The target is profilin from Sordariales, possibly a single domain of the protein.

Target sequence: MAYAKSFSARYADEKTILDQLNKIFPMSTGVAIIYQRGRFICSTPRELTREESSAIKAAIKANHYDDDGL

Starting nanobody, numbered sequentially along the chain: QVQLVESGGGLVQAGGSLRLSCAASGRTSSIYRMGWFRQAPGKERESVAAISWSDGSTHYADSVKGRFTISRDNSKNTVYLQMNSLKPEDTAVYYCAALARDPDTGVLYYNYWGQGTQVTVSS

Modelled complex:
Amino acid sequence: MAYAKSFSARYADEKTILDQLNKIFPMSTGVAIIYQRGRFICSTPRELTREESSAIKAAIKANHYDDDGL
Amino acid sequence: QVQLVESGGGLVQAGGSLRLSCAASGRTSSIYRMGWFRQAPGKERESVAAISWSDGSTHYADSVKGRFTISRDNSKNTVYLQMNSLKPEDTAVYYCAALARDPDTGVLYYNYWGQGTQVTVSS
């Protein structure tokens, strides 16, 4: 059974999330992403750790703040 | 839709080299990542190498690090797997796969696979 985690799409693009998931699961076929209702819903082959989830959120935040001083 | 066709497989002596090619056609702009996988008789399919379309970053299974190199032709929709220092345990059918969005479901996953190409390494 796959595990699910979602992230708000307000300040994120799918590529940022995918790049982070590929770092965690570099060659897994168990990674999938769909956009629904303002969120990216990510399927993974195991539950993300708290540290992994935080890294994804940090990458989303860093990408946003690089855009004209936000 | 994306179509993937592998080529370059064959019979080679241990210590030899082969270069596999994977030609992608169709809606190739939808591809985010390409990977090579392999399956030996009686074994589960395993990942070998992957390359990201966005930044060209690569990843390798521990069993092939230092021997195999995945690359992409910037002028073509083709991915390569250079296999050096081949061992009998590298014998398998090698598959190319693309991580792309399924246009029917909207899900982004490894949904396109090639037919496979046989690599046989004799001792």
């Amino acid at each position: 059974m796959a595990y699910a985690k979602s992230f708000s799409a307000r300040y994120a693009d799918e590529k940022t999330i995918l790049d982070q998931l590929n770092k965690i699961f570099p060659m897994s076929t168990g990674v999938a992403i769909i956009y629904q209702r303002g969120r990216f819903i990510c399927s993974t082959p195991r539950e993300l750790t708290r540290e992994e989830s935080s890294a994804i959120k940090a990458a989303i935040k860093a990408n946003h703040y690089d855009d004209d001083g936000l | 839709q994306v179509q993937l066709v592998e080529s370059g497989g064959g019979l080679v002596q241990a210590g030899g080299s082969l270069r596999l090619s994977c030609a992608a056609s169709g809606r190739t702009s939808s591809i985010y990542r390409m990977g090579w996988f392999r399956q030996a008789p009686g074994k589960e399919r395993e990942s070998v190498a992957a390359i990201s379309w966005s930044d060209g970053s690569t990843h390798y299974a521990d069993s092939v690090k230092g021997r195999f190199t995945i690359s992409r032709d910037n002028s073509k929709n083709t991915v390569y797997l250079q296999m050096n220092s081949l061992k009998p345990e590298d014998t398998a059918v090698y598959y190319c796969a693309a991580l792309a969005r399924d246009p029917d479901t909207g899900v982004l996953y490894y949904n396109y696979w090639g037919q496979g190409t046989q690599v046989t390494v004799s001792s």

All structures and changes in binding described here are predicted, and none has been measured.

Round 1 makes His59Met in the nanobody's CDR2, which is computed to be favorable. Histidine packs only on target Pro26, whereas methionine also reaches Asn22 and Met27, so a flexible, nonpolar chain may fit this surface better. Binder Tyr32 gains a hydrogen bond to target Glu14. Binder Arg33 trades its hydrogen bond to the target's Pro26 backbone for packing on Leu18 and a salt bridge with Asp19. This variant becomes the incumbent, the best design so far.

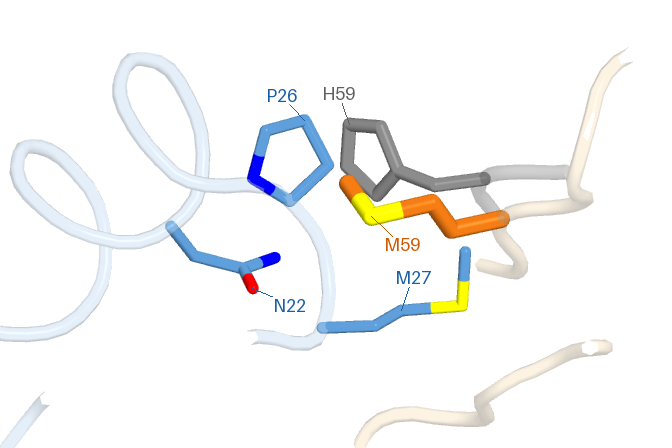
His59Met beside target Asn22, Pro26 and Met27, with the old side chain gray, the new one orange and target residues blue. Only one of the repeated predictions is pictured each time, with dashes for its possible hydrogen bonds; the text follows the consensus of the predictions, so the two can differ.

In round 2, Tyr32Glu+Thr105Gln+Tyr110Ser is computed to be strongly unfavorable. No reliable pose emerges. In the incumbent, Tyr32 of CDR1 engages target Glu14 and Leu18, while in CDR3, Thr105 grazes target Ile34 and Tyr110 rests on Ser28 and Thr29. Losing both rings and placing an acid near Glu14 could each be costly.

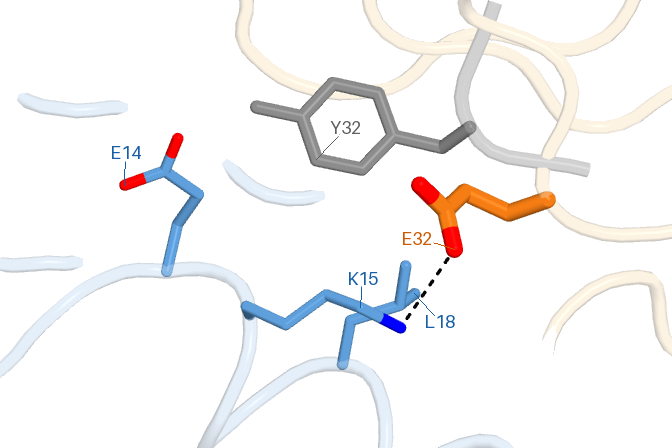
Tyr32Glu with target Glu14, Lys15 and Leu18.

Round 3 tests Tyr110Ile, and the computed effect is strongly unfavorable. Isoleucine keeps no stable contact where tyrosine lay against target Ser28 and Thr29, perhaps because it is too short. The nanobody shifts: its Tyr32 moves from target Glu14 to Asp19, and its Arg33 gives up Leu18 and Asp19 to hydrogen-bond with Asn22 and the Phe25 backbone.

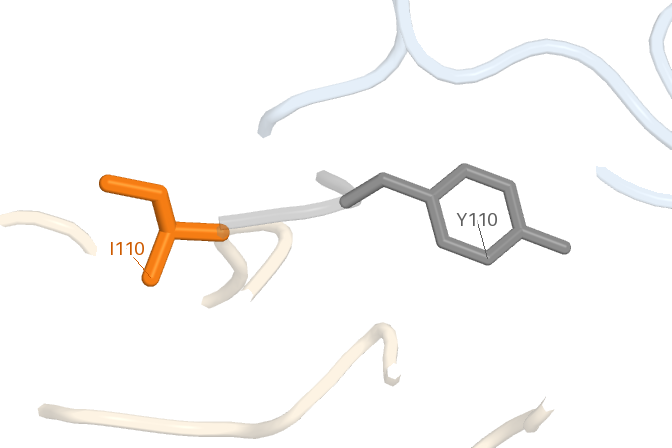
Tyr110Ile, with the old binder overlaid on the new pose.

Tyr110Phe, in round 4, is also computed to be strongly unfavorable. Although only the hydroxyl is removed, the ring loses its hold on target Ser28 and Thr29, and binder Tyr32 and Arg33 again slide toward target Asp19 and Asn22. The tyrosine shows no hydrogen bond to the target, so the contacts do not explain why its hydroxyl matters in this background.

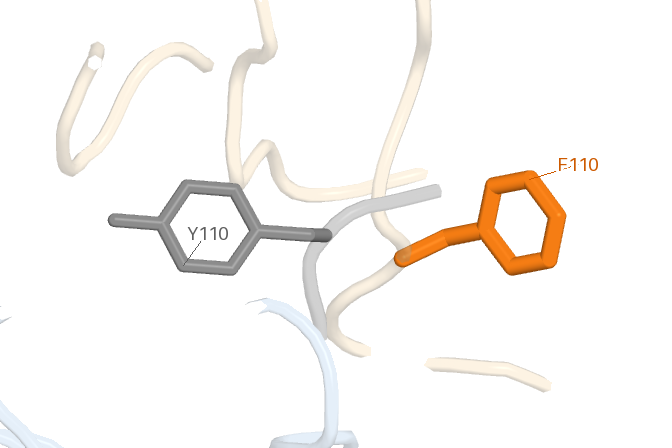
Tyr110Phe, with the old binder overlaid on the new pose.

Round 5 introduces Arg101Ser in CDR3, computed to be strongly unfavorable. Arginine forms a salt bridge with Glu14 on the target helix, and with serine the complex cannot be modelled confidently. This single mutation suggests that a long, positive side chain here anchors the nanobody.

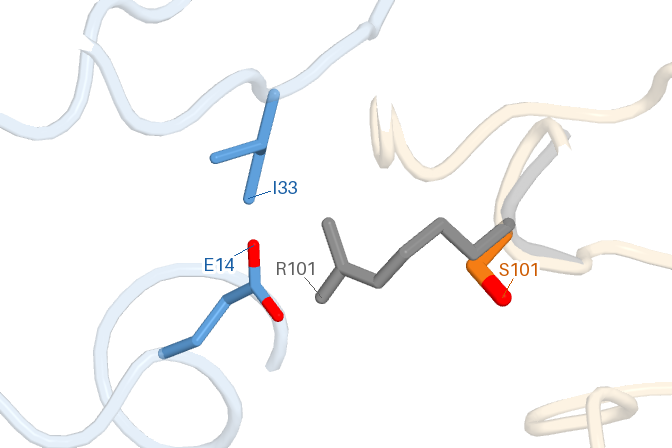
Arg101Ser overlaid on the incumbent's pose, with target Glu14 and Ile33.

For round 6, Tyr32Val+Leu99Pro+Arg101Tyr, the computed change is strongly unfavorable. The pose is again undefined. The original residues all face the target helix, with Tyr32 and Arg101 bonding to Glu14, and Tyr32 and Leu99 packing on Leu18. Proline may distort CDR3, although losing the arginine could be enough.

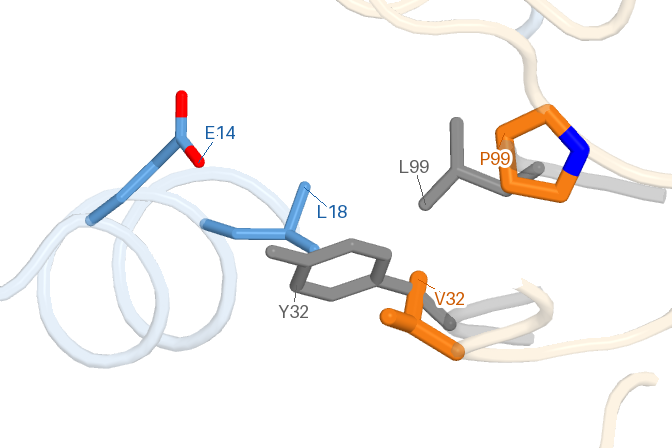
Tyr32Val and Leu99Pro with target Glu14 and Leu18.

Round 7 combines Arg33Ile+Arg101Gly+Tyr110Phe and is computed to be strongly unfavorable. No dependable pose is found. The mutations remove the charges that paired with target Asp19 and Glu14 and alter the ring on Ser28 and Thr29. Positions 101 and 110 are each sensitive alone, so little can be inferred about Ile33 in the binder.

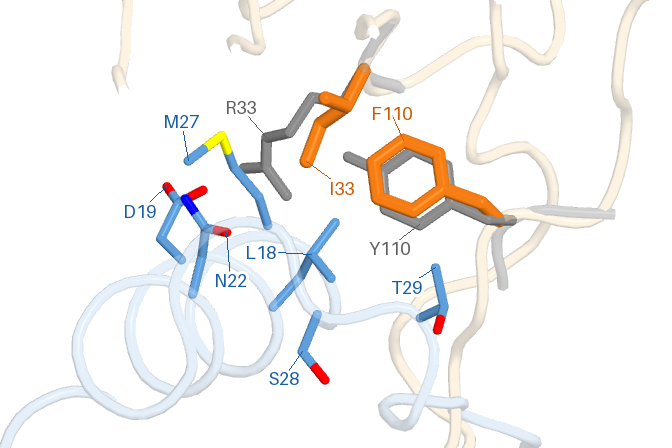
Arg33Ile and Tyr110Phe overlaid on the incumbent's pose, with target Leu18, Asp19, Asn22, Met27, Ser28 and Thr29.

In round 8, Met59Tyr+Arg101Phe+Val107Ile is computed to be strongly unfavorable. Tyr59 keeps target Pro26 and Met27 but misses Asn22, and Ile107 packs on target Ile34 as valine did. Phe101 only brushes target Glu14 and cannot pair with its charge, a likely source of the penalty. The pose shifts, taking binder Tyr32 toward target Asp19 and Asn22.

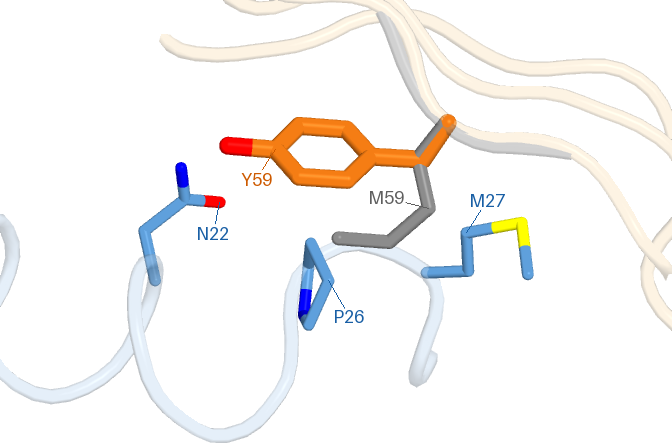
Met59Tyr with target Asn22, Pro26 and Met27, the old binder overlaid on the new pose.

Round 9 makes Ala50Gly in CDR2, a mutation computed to be favorable. Alanine packs on target Met27, which glycine scarcely touches, but binder Phe37 and Tyr110 now pack on that methionine. Removing the methyl group appears to let Met27 settle between the aromatic rings. Binder Arg33 loses its contact with target Leu18. Gly50 joins Met59 in the incumbent.

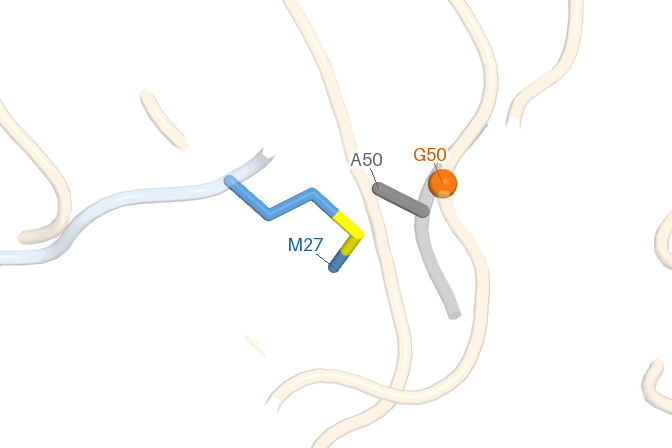
Ala50Gly with target Met27.

Round 10 brings Arg33Met+Tyr109Met+Tyr110Phe, and the computed effect is favorable. Binder position 33 moves from target Asn22 to Met27, adding a nonpolar partner for that side chain. Met109 packs on target Ala32 as tyrosine did, and Phe110 keeps Met27 and Ser28 while losing Thr29. Phenylalanine was costly in round 4, so its acceptance probably depends on the altered surroundings, perhaps the contact with Met27 that arrived with Gly50. No one mutation can be credited, and all three are carried forward.

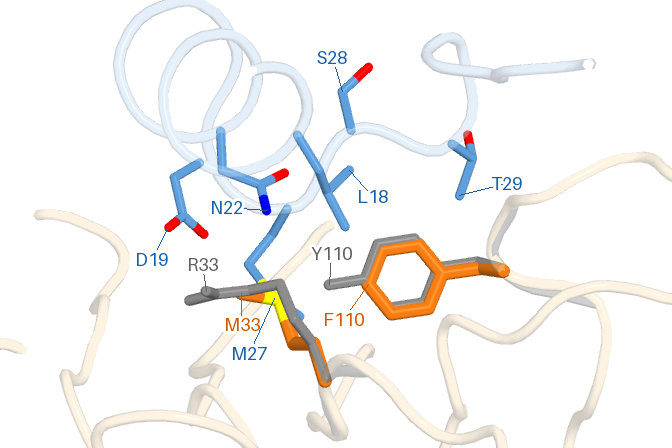
Tyr110Phe and Arg33Met with target Leu18, Asp19, Asn22, Met27, Ser28 and Thr29.

In round 11, Ser30Arg+Tyr32Leu+Met59His is computed to be about neutral. Binder position 30 makes no lasting contact with either side chain. Leu32 preserves packing on target Lys15 and Leu18 without the hydrogen bond to Glu14, and His59 keeps target Pro26 but not Asn22. These lost contacts seem dispensable here, unless effects offset one another. The incumbent stays.

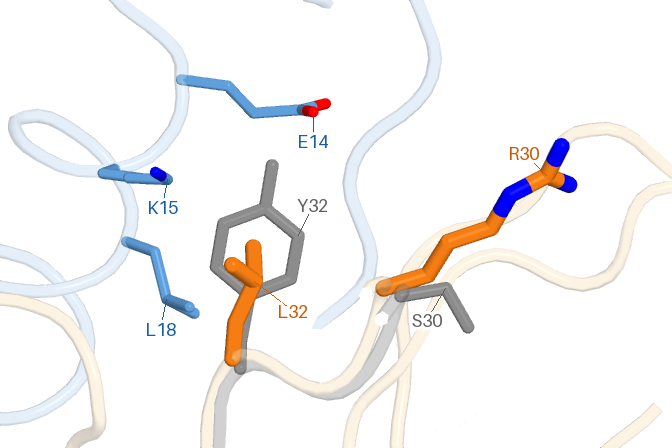
Tyr32Leu and Ser30Arg with target Glu14, Lys15 and Leu18.

Arg101Phe+Thr105Leu+Leu108Glu, in round 12, is computed to be strongly unfavorable. Phe101 loses the salt bridge with target Glu14, and position 105 has no steady contact before or after. Glu108 retains the backbone hydrogen bond to target Ile33 but replaces leucine's packing on Glu14 and Ile33 with a negative charge near Glu14. Attraction thus probably gives way to repulsion. Binder Tyr32 and Ser54 make new hydrogen bonds to target Asp19, and Ser54 leaves Lys15.

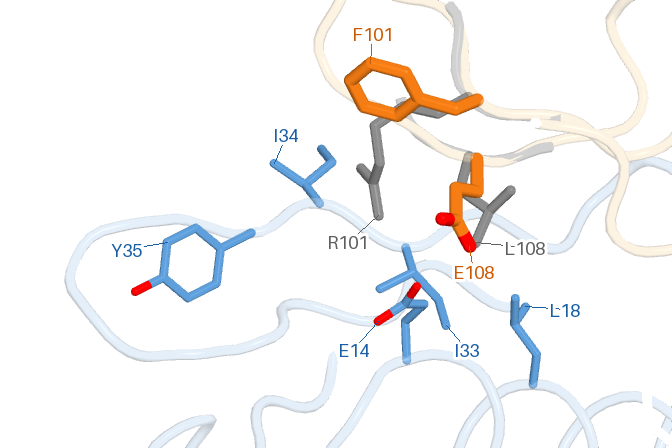
Leu108Glu and Arg101Phe with target Glu14, Leu18, Ile33, Ile34 and Tyr35.

Round 13 tests Ser54Asp in CDR2, computed to be essentially neutral. Aspartate keeps serine's packing on target Lys15 and adds a salt bridge to it. The pairing may only repay the cost of shedding water from the charges, and it is not retained.

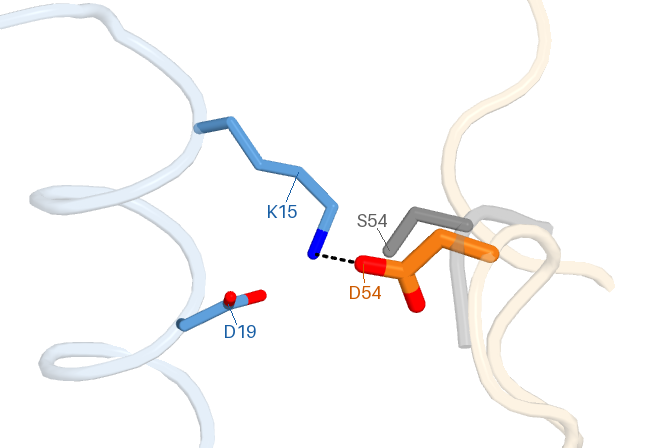
Ser54Asp with target Lys15 and Asp19.

With Ser54Tyr in round 14, the computed effect is again near neutral. The ring makes only glancing contact with target Lys15, where serine packed. Since neither a stronger nor a weaker contact changes much, this position seems to contribute little. Serine stays.

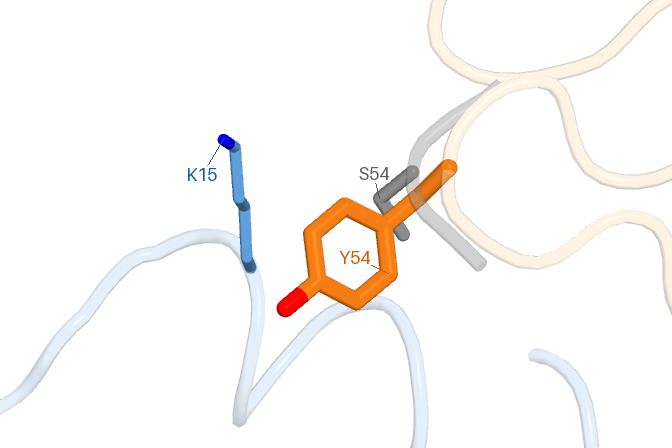
Ser54Tyr with target Lys15.

Round 15 places Gly106Ile in CDR3 and is computed to be strongly unfavorable. Glycine lightly touches target Ile33 and Ile34, and isoleucine lightly touches Ile33 and Tyr35. So small a difference does not explain the result. The loop may need a backbone conformation that glycine allows and a branched residue resists.

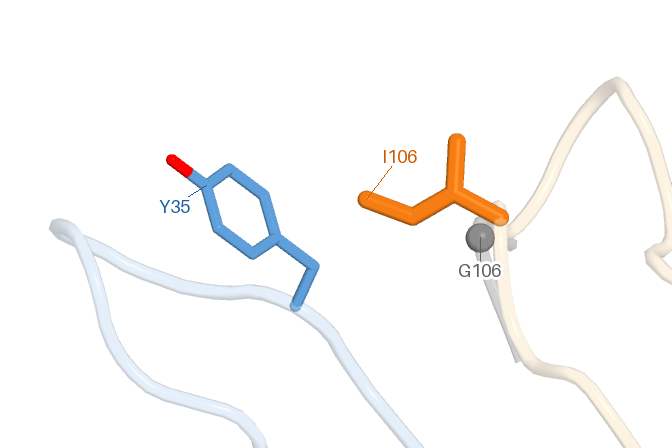
Gly106Ile with target Tyr35.

In round 16, Tyr32Leu+Gly50Ala+Met109Thr is computed to be unfavorable. Leu32 keeps target Leu18 but loses Glu14 and Lys15. Thr109 still packs on target Ala32 and adds a hydrogen bond to the Val31 backbone. Ala50 regains target Met27 while binder Met33 and Phe37 lose it, which fits the crowding inferred in round 9, although the three mutations are not separated.

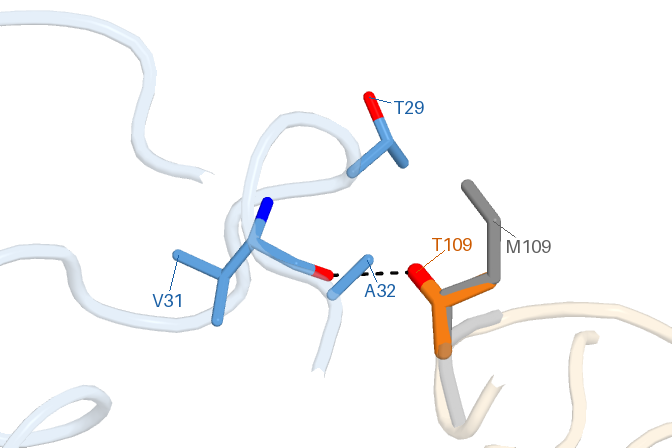
Met109Thr with target Thr29, Val31 and Ala32.

The best design is that of round 10, carrying Arg33Met+Ala50Gly+His59Met+Tyr109Met+Tyr110Phe. It is computed to be far more favorable than the start, and its interface is predicted with confidence.

Final sequence: QVQLVESGGGLVQAGGSLRLSCAASGRTSSIYMMGWFRQAPGKERESVAGISWSDGSTMYADSVKGRFTISRDNSKNTVYLQMNSLKPEDTAVYYCAALARDPDTGVLMFNYWGQGTQVTVSS

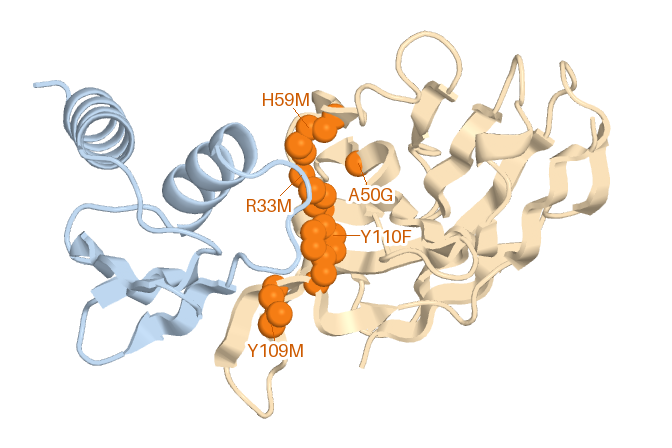
The final complex, with the target pale blue, the binder pale orange and side chains that differ from the start as orange spheres.

On the target helix, the predictions favor binder Arg101 paired with Glu14, and nonpolar packing on Leu18 from binder Leu99 and Tyr32. Every variant lacking that arginine fares far worse. Along the target strand, the favored design packs Val107, Leu108 and Met109 on target Ile34, Ile33 and Ala32, with a backbone hydrogen bond from Leu108 and a glycine at 106.

At the target loop, the predictions favor room for Met27, given by binder Gly50, and a largely nonpolar lining from Met33, Phe37, Ser47 and Phe110. Binder Met59 covers target Asn22 and Pro26, and framework Phe37 and Trp113 cover Thr29. Position 110 seems to need an aromatic ring, with phenylalanine accepted only alongside the other changes, while position 54 tolerates varied side chains. The predictions argue against losing the charge at 101, bringing an acid near target Glu14, putting a branched residue at 106 or crowding target Met27.